Redesigning a minibinder against an Azospirillum histidine kinase

The binder covers a largely helical surface of a histidine kinase from Azospirillum, where aromatic, polar and charged side chains lie close together. The sequence shown may be just one domain of that protein.

Target: MTPLDRKNGEHTMTDAQPTGAQPGLPSAADVRSLVARQKSALLAEEARKRKAAEEELKHQKEMFLHRTVTPDFVAHLTTRIGNAAANGEMQLLLGRFPSAWCSDGGRAINAREKDWPSTLQGFARDFYDFWERELKPRGFQMEVAIVDFPSGMPGDIGATLSWKEGDRA

Starting binder, 82 residues: QEEIEELADYYFFGYMFFLEFLSVEEFDKLDQLYYKEKKAKPEEKEKYFKEFIRIMRKYFRKLRKKPGKYSDFAEYFLELFQ

A model of the two together, with the target as the first chain:
């Protein structure tokens, strides 16, 4: 028997040889080191995934800021409206985008200020102009609102197109 | 399962800007699968979701072969839904 552990004892009396009586048997310190390396590897993998998601979001923002409504988009939108209607829906979630992609960080939309459309940028601005020109006269309503509040801060803006009756204010 | 639905909504509706690499016909197929899954009995939802993912992976494998900024996103998606 070897008295192996003396972490906080002042009266440690053992000068015994290491206890390696079993070849290949790890020490408790070896096992703790393995656990530490595994935890470190898991944290590194999580950090890599988070960074990859952040870089993808930057890429999405650049595309969003430079995109416009195209005939191909309108054809896709027409298909989406048709499928929603065929399934009994009276509205369609067009998409979501971060509130940070508005010029004021989503403040005017969140506060329901009447000038909120002026804070839209990129594709959201161009789609708003398309809606006002082409869809609104055809009876489509559009609602724009903050749809989540992670950590109490405005998150995503959702844009919903509807064809319900009662579009008269 | 709820995480999977949130991810599909995220990529289908929030990133609809990626859909310009799909033809309207290809998109229509995915959109119809979305509604089938949405209306399906709980025990059948998984098969529609798996078919949706299988088709999405097919499209992203094609996109990965093209040079440009979309290839990194295609690789990210394919890794996520192995």
């Amino acid at each position: 028997m070897t008295p192996l552990d003396r972490k906080n004892g002042e009266h440690t009396m053992t000068d015994a040889q290491p206890t390696g009586a079993q070849p290949g048997l790890p020490s408790a310190a070896d096992v703790r080191s393995l656990v530490a390396r595994q935890k470190s590897a898991l944290l590194a993998e999580e950090a890599r995934k988070r960074k990859a998601a952040e870089e993808e979001l930057k890429h999405q923002k650049e595309m969003f800021l430079h995109r416009t409504v195209t005939p191909d988009f309108v054809a896709h939108l027409t298909t989406r409206i048709g499928n929603a209607a065929a399934n009994g829906e009276m509205q369609l979630l067009l998409g979501r985008f971060p509130s940070a992609w508005c010029s004021d960080g989503g403040r005017a939309i969140n506060a329901r200020e009447k000038d909120w459309p002026s804070t839209l940028q990129g594709f959201a601005r161009d789609f708003y102009d398309f809606w006002e020109r082409e869809l609104k006269p055809r009876g489509f309503q559009m609602e724009v609102a903050i749809v989540d509040f992670p950590s109490g801060m405005p998150g995503d803006i959702g844009a919903t197109l509807s064809w319900k009756e009662g579009d008269r204010a | 399962q709820e995480e999977i639905e949130e991810l599909a909504d995220y990529y289908f509706f929030g990133y609809m800007f990626f859909l310009e690499f799909l033809s309207v016909e290809e998109f229509d197929k995915l959109d119809q699968l979305y509604y089938k899954e949405k209306k399906a009995k709980p025990e059948e939802k998984e098969k529609y979701f798996k078919e949706f993912i299988r088709i999405m992976r097919k499209y992203f494998r094609k996109l990965r072969k093209k040079p440009g900024k979309y290839s990194d996103f295609a690789e990210y998606f394919l890794e996520l839904f192995q």

All structures and outcomes here are computed, with binding judged from predicted interfaces and never measured. Each trial makes replacements in the incumbent, the best design so far, and is compared with it. Replacements are always in the binder.

Trial 1. D31N and Y35H alter the binder's second helix, where D31 hydrogen-bonds to target N83 and Y35 rests on target N83, A84 and N87. Predicted affinity falls sharply. The model cannot place the variant with confidence, so there are no new contacts to interpret. Losing the charge, shrinking the ring, or both may loosen this helix's hold.

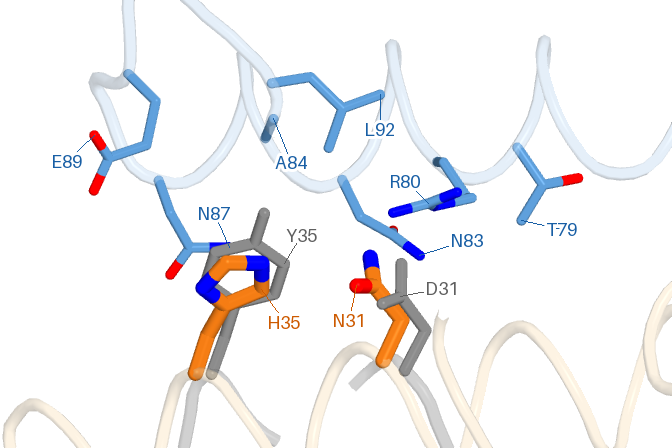
D31N and Y35H laid onto the earlier pose near target N83, A84 and N87, with old side chains gray, new ones orange and target residues blue. Each close-up shows one of several predicted models, with close polar atoms joined by dashes; the description keeps to bonds found in a majority of the models.

Trial 2. F18L and E20L lie in the loop after the binder's first helix. F18 touches target M63, and E20 forms a salt bridge with target R67. The variant ranks worse. In a shifted pose, L18 has no steady partner, L20 merely leans on R67, and binder F17 loses target F64 and R67. Leucine cannot pair with arginine's charge, which may contribute.

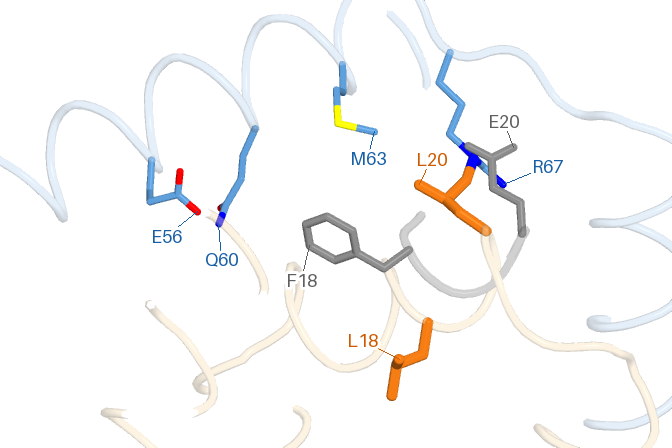
F18L and E20L with target E56, Q60, M63 and R67.

Trial 3. F13W enlarges a loop residue that grazes target R80 and the strand from L93 to R96, while E20K reverses the charge facing target R67. The calculation disfavors the pair. W13 settles against target F64, R96 and F97, but K20 scarcely reaches R67, the pose moves, and binder F18 leaves target M63. Repulsion between lysine and arginine could offset the new packing.

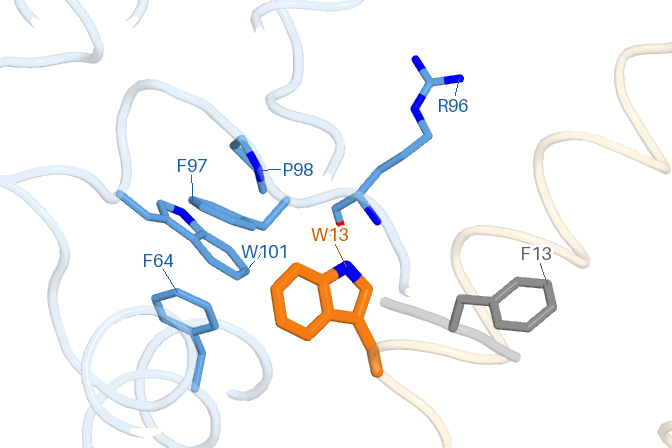
F13W with target F64, R96 and F97, the old binder laid onto the new pose.

Trial 4. The replacements are F17V and Y70H. F17 contacts target F64, R67 and F123, with a backbone hydrogen bond to R67; Y70, in the fourth helix, touches target M63. Together they are predicted to be roughly neutral. V17 and H70 both meet M63, while binder F18 loses it. A large ring at position 17 appears dispensable.

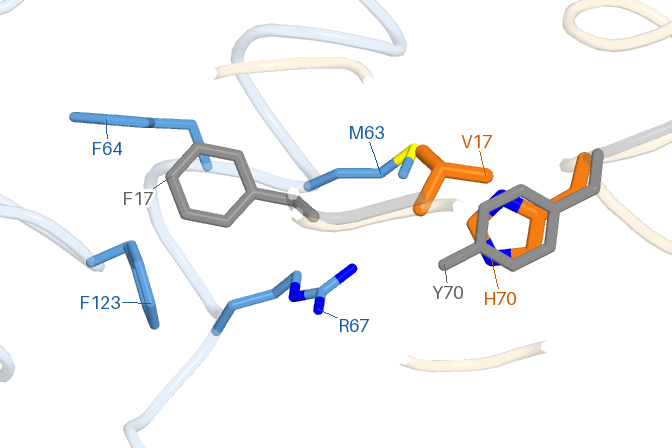
F17V and Y70H with target M63, F64, R67 and F123.

Trial 5. F17P replaces the same ring beside target F64, R67 and F123. D28N neutralizes a second-helix residue that touches target T79 and hydrogen-bonds to target N83. This design is more likely to bind, by the model, and becomes the incumbent with both replacements. N28 keeps those contacts, and P17 lies on target M63. As the pose shifts, binder D9 gains a backbone-to-backbone hydrogen bond with target R96, and the backbone of binder F13 bonds to R67. Proline may hold the loop in a useful shape, though its effect is not isolated.

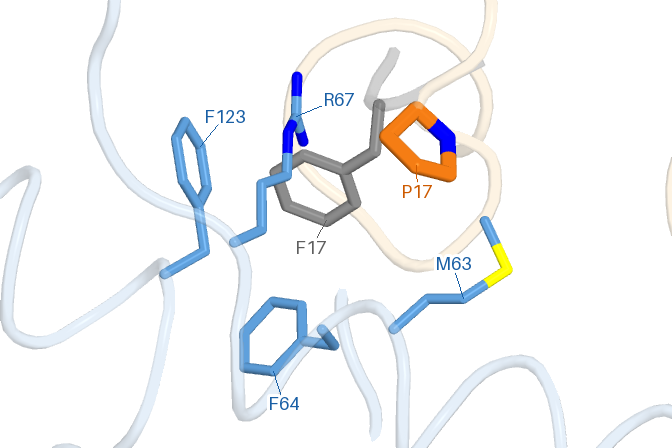
F17P with target M63, F64, R67 and F123.

Trial 6. E20M removes the acid paired with target R67, and Y76A trims a fourth-helix ring that now rests on target E56. Predicted affinity falls. M20 turns to target F73 and H76, A76 finds no lasting partner, and binder Y15 leaves target Q60 and W101. The methionine's packing apparently does not repay these losses.

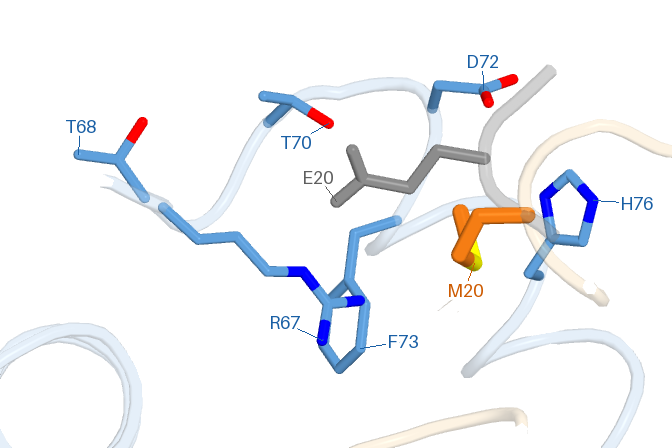
E20M with target R67, D72, F73 and H76.

Trial 7. Y15A cuts back a loop ring touching target Q60, F97, P98 and W101, and E20L again replaces the partner of target R67. The result ranks worse. A15 retains only W101, L20 moves against target F73 and H76, and binder L19 loses its backbone hydrogen bond to H76. Either the lost ring or the lost salt bridge could be responsible.

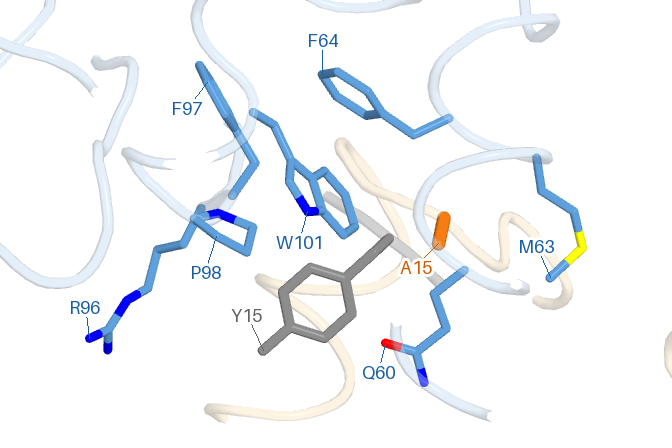
Y15A with target Q60, F97, P98 and W101.

Trial 8. L22K changes a loop residue whose backbone hydrogen-bonds to target H76, and Y76H changes the binder ring on target E56. The calculation strongly disfavors this variant. Neither new residue holds a steady contact, and binder D9 and F12 lose target R96 and R80, respectively. Lysine has the same backbone groups as leucine, so the leucine side chain may help position the loop.

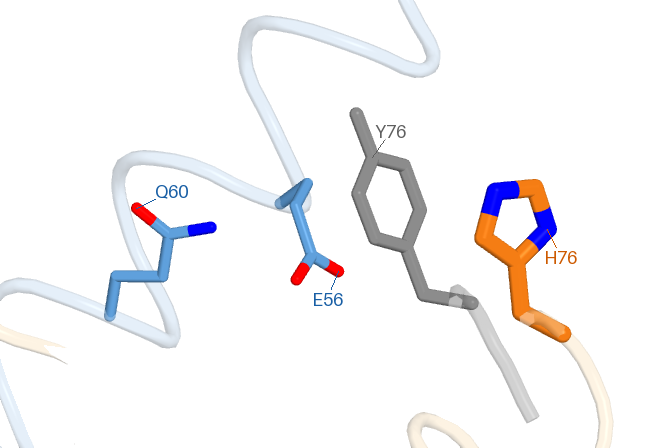
Y76H in the binder, with target E56 and Q60.

Trial 9. L22Q revisits that backbone link to target H76, while F27H replaces a second-helix ring lying across target H76, T79 and R80. The design is far less likely to bind, by the model. Q22 loses its hold, and H27 hydrogen-bonds to H76 and keeps R80 but gives up T79. The salt bridge from binder E20 to target R67 also disappears. Polar side chains may suit these positions poorly, even when they add a hydrogen bond.

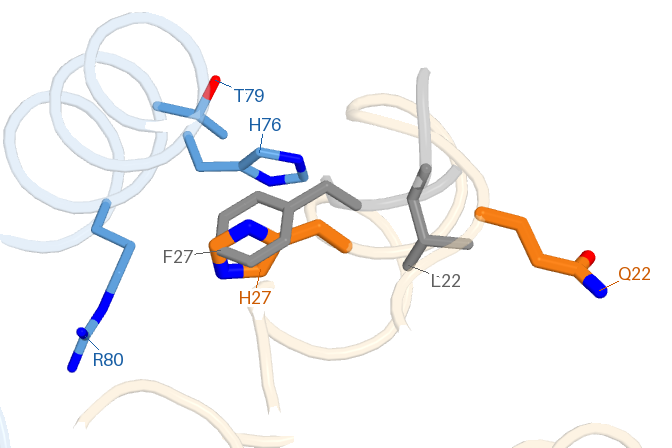
L22Q and F27H with target H76, T79 and R80.

Trial 10. Y15A again removes the ring on target Q60, F97, P98 and W101, now alongside F73H, at a fourth-helix residue touching target E56. Predicted affinity rises, and both replacements pass into the new incumbent. A15 sits against target F64, H73 only brushes E56, and the backbone of binder G14 gains a hydrogen bond to target R67. A small residue may let the loop settle differently. Since Y15A also appears in the losing trial 7, its companion replacement seems to matter.

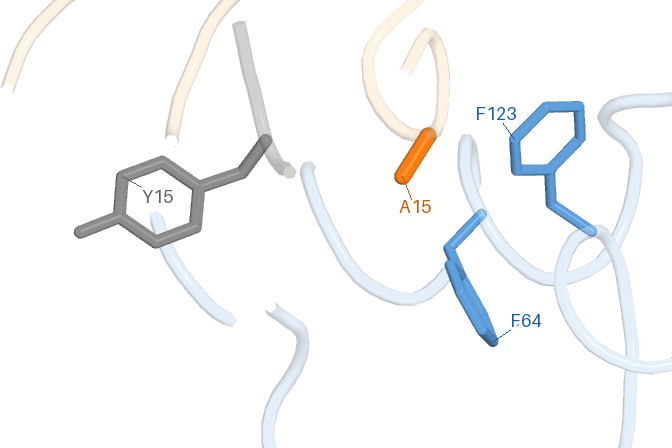
Y15A with target F64 and F123, the old binder laid onto the new pose.

Trial 11. Y10K replaces a first-helix residue that lies against target Q60 and hydrogen-bonds to it. G14Q adds a side chain where the loop backbone bonds to target R67. The pair is predicted to be deleterious. K10 only grazes target R96, and Q14 makes faint contacts around target Q60, F97 and W101. These seem poor substitutes for the lost hydrogen bonds.

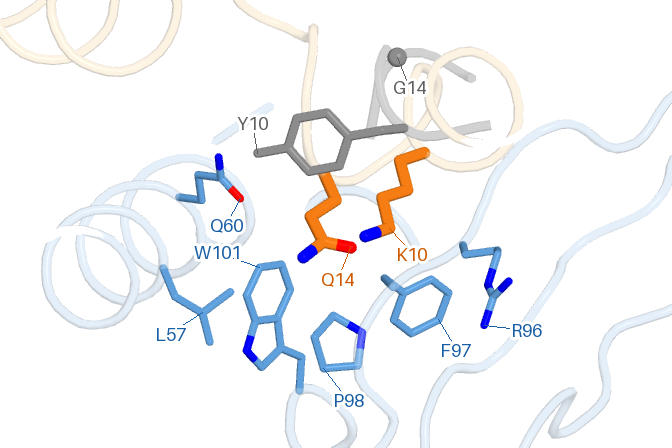
Y10K and G14Q with target Q60, R96, F97 and W101, the old binder laid onto the new pose.

Trial 12. M16L alters a loop residue resting on target Q60, and E20L one that by now only skims target D72. The variant ranks worse. L16 moves to target R67, and L20 has no consistent contact. There is no salt bridge to lose here, so the cause may be the lost Q60 contact or the exchange of an acid for a greasy side chain.

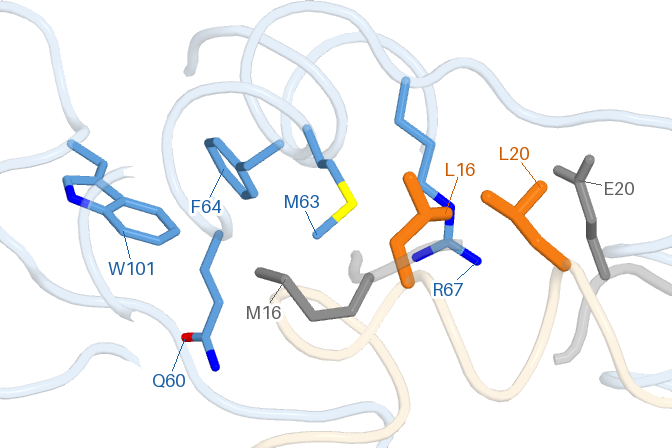
M16L and E20L with target Q60, M63, F64 and R67.

Trial 13. F27Q replaces the ring on target H76, T79 and R80, and D31N the acid that touches target R80 and hydrogen-bonds to target N83. Predicted affinity drops steeply. No reliable pose emerges, as in trial 1, which also contains D31N. The charge near R80 may matter, but the lost ring is an equally plausible cause.

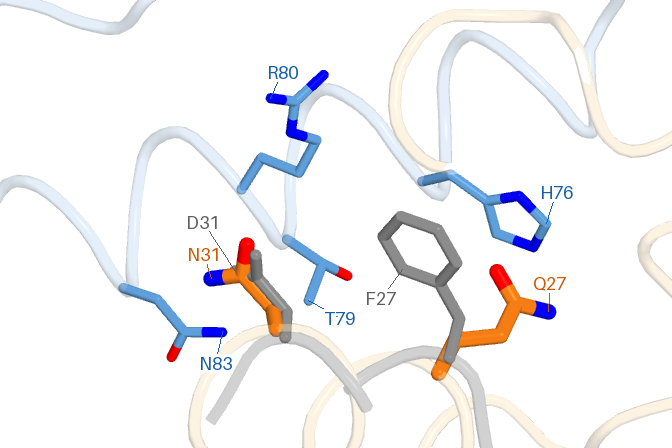
F27Q and D31N laid onto the earlier pose, with target H76, T79, R80 and N83.

Trial 14. A15V enlarges the residue on target F64, and N28F replaces the amide that touches target T79 and hydrogen-bonds to target N83. The design ranks far worse. V15 meets F64 and target W101, while F28 covers T79 and N83 without the hydrogen bond. Covering a polar group without bonding to it can be costly, and branched valine may also strain the loop.

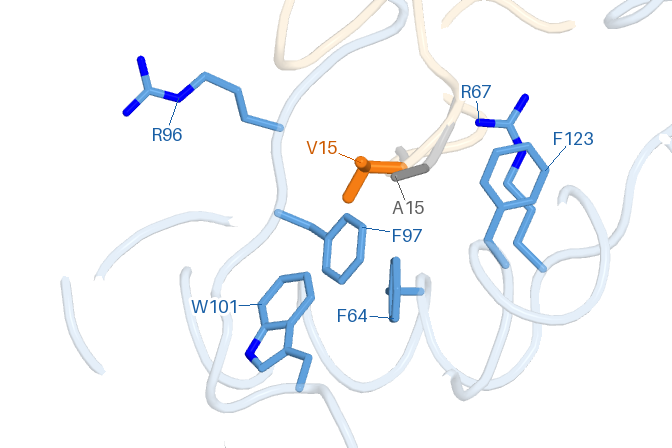
A15V with target F64, W101 and F123.

Trial 15. G14Y replaces the glycine whose backbone bonds to target R67, and P17Q the proline against target M63 and R67. The combination is predicted to be strongly deleterious. The pose shifts: Y14 hydrogen-bonds to target E56, Q17 scarcely meets the proline's partners, and binder F13 loses target L94 and F123. Glycine permits unusual backbone angles and proline restricts them, so replacing both probably reshapes the loop.

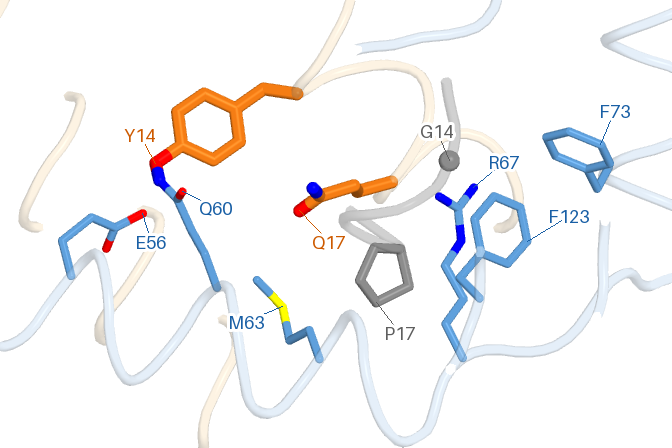
G14Y and P17Q with target E56, M63, R67 and F123.

Trial 16. F13Q replaces a ring now seated on target L94, G95 and F123, and P17Q again removes the proline on target M63 and R67. By the model, binding becomes much less likely. Q13 touches target L93 instead, and the backbone of Q17 bonds to R67 while that of binder G14 lets go. Glutamine probably fits the nonpolar patch poorly, although P17Q may share the blame.

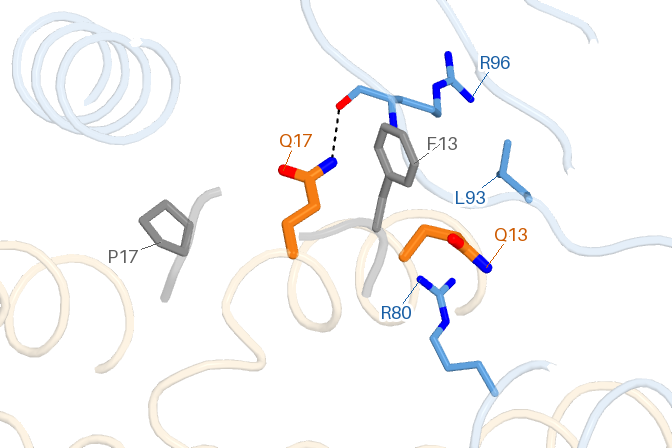
F13Q and P17Q with target R80, L93 and R96, the old binder laid onto the new pose.

Trial 17. Y10E replaces the tyrosine bonded to target Q60, and E75N changes a fourth-helix residue with no steady target contact. The calculation disfavors the variant. E10 just brushes target R96, N75 stays uninvolved, and binder G14 loses its bond to target R67. Variants with either charge at position 10 fare worse, suggesting that tyrosine's fit to Q60 matters.

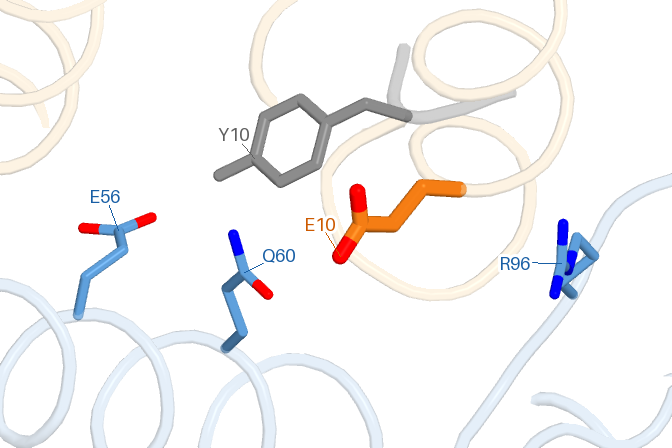
Y10E with target E56, Q60 and R96.

The best design overall comes from trial 10 and carries Y15A, F17P, D28N and F73H. It ranks far better than the start, with a confidently predicted interface.

Final binder: QEEIEELADYYFFGAMPFLEFLSVEEFNKLDQLYYKEKKAKPEEKEKYFKEFIRIMRKYFRKLRKKPGKYSDHAEYFLELFQ

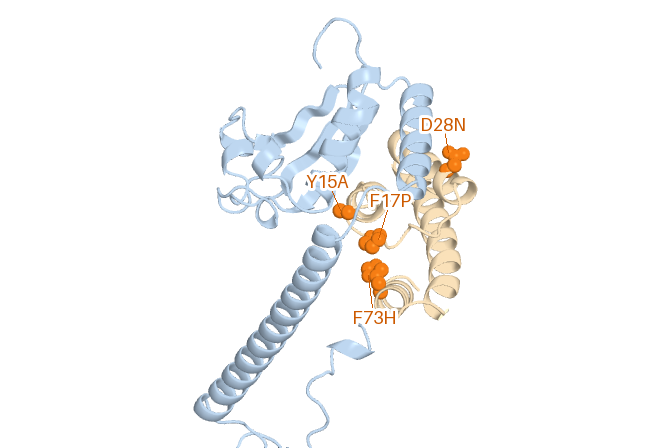
The final complex, with the target pale blue, the binder pale orange and side chains that differ from the start as orange spheres.

What this target wants must be inferred from paired replacements, so no single position is proven. The predictions favor a second helix that follows the target from H76 to N87. It carries aromatic rings at binder F27 and Y35, with hydrogen-bonding side chains at binder N28 and D31 facing target N83. The acid at 31 is best kept.

They also favor a loop with F13 on target L94, G95 and F123, glycine at 14 bonding to target R67, alanine at 15 on target F64, and proline at 17 on target M63 and R67. Binder Y10 and M16 cover target Q60, binder F18 and Y70 meet M63, and the backbone of binder L22 bonds to target H76.

The predictions argue against polar replacements at binder positions 13, 22 and 27, charges at 10, bulk at 14, glutamine at 17 and a nonpolar ring at 28. Every variant lacking E20 also ranks worse, even once its salt bridge is gone. Extra contacts alone are a poor guide, since the calculation disfavors many variants that gain them.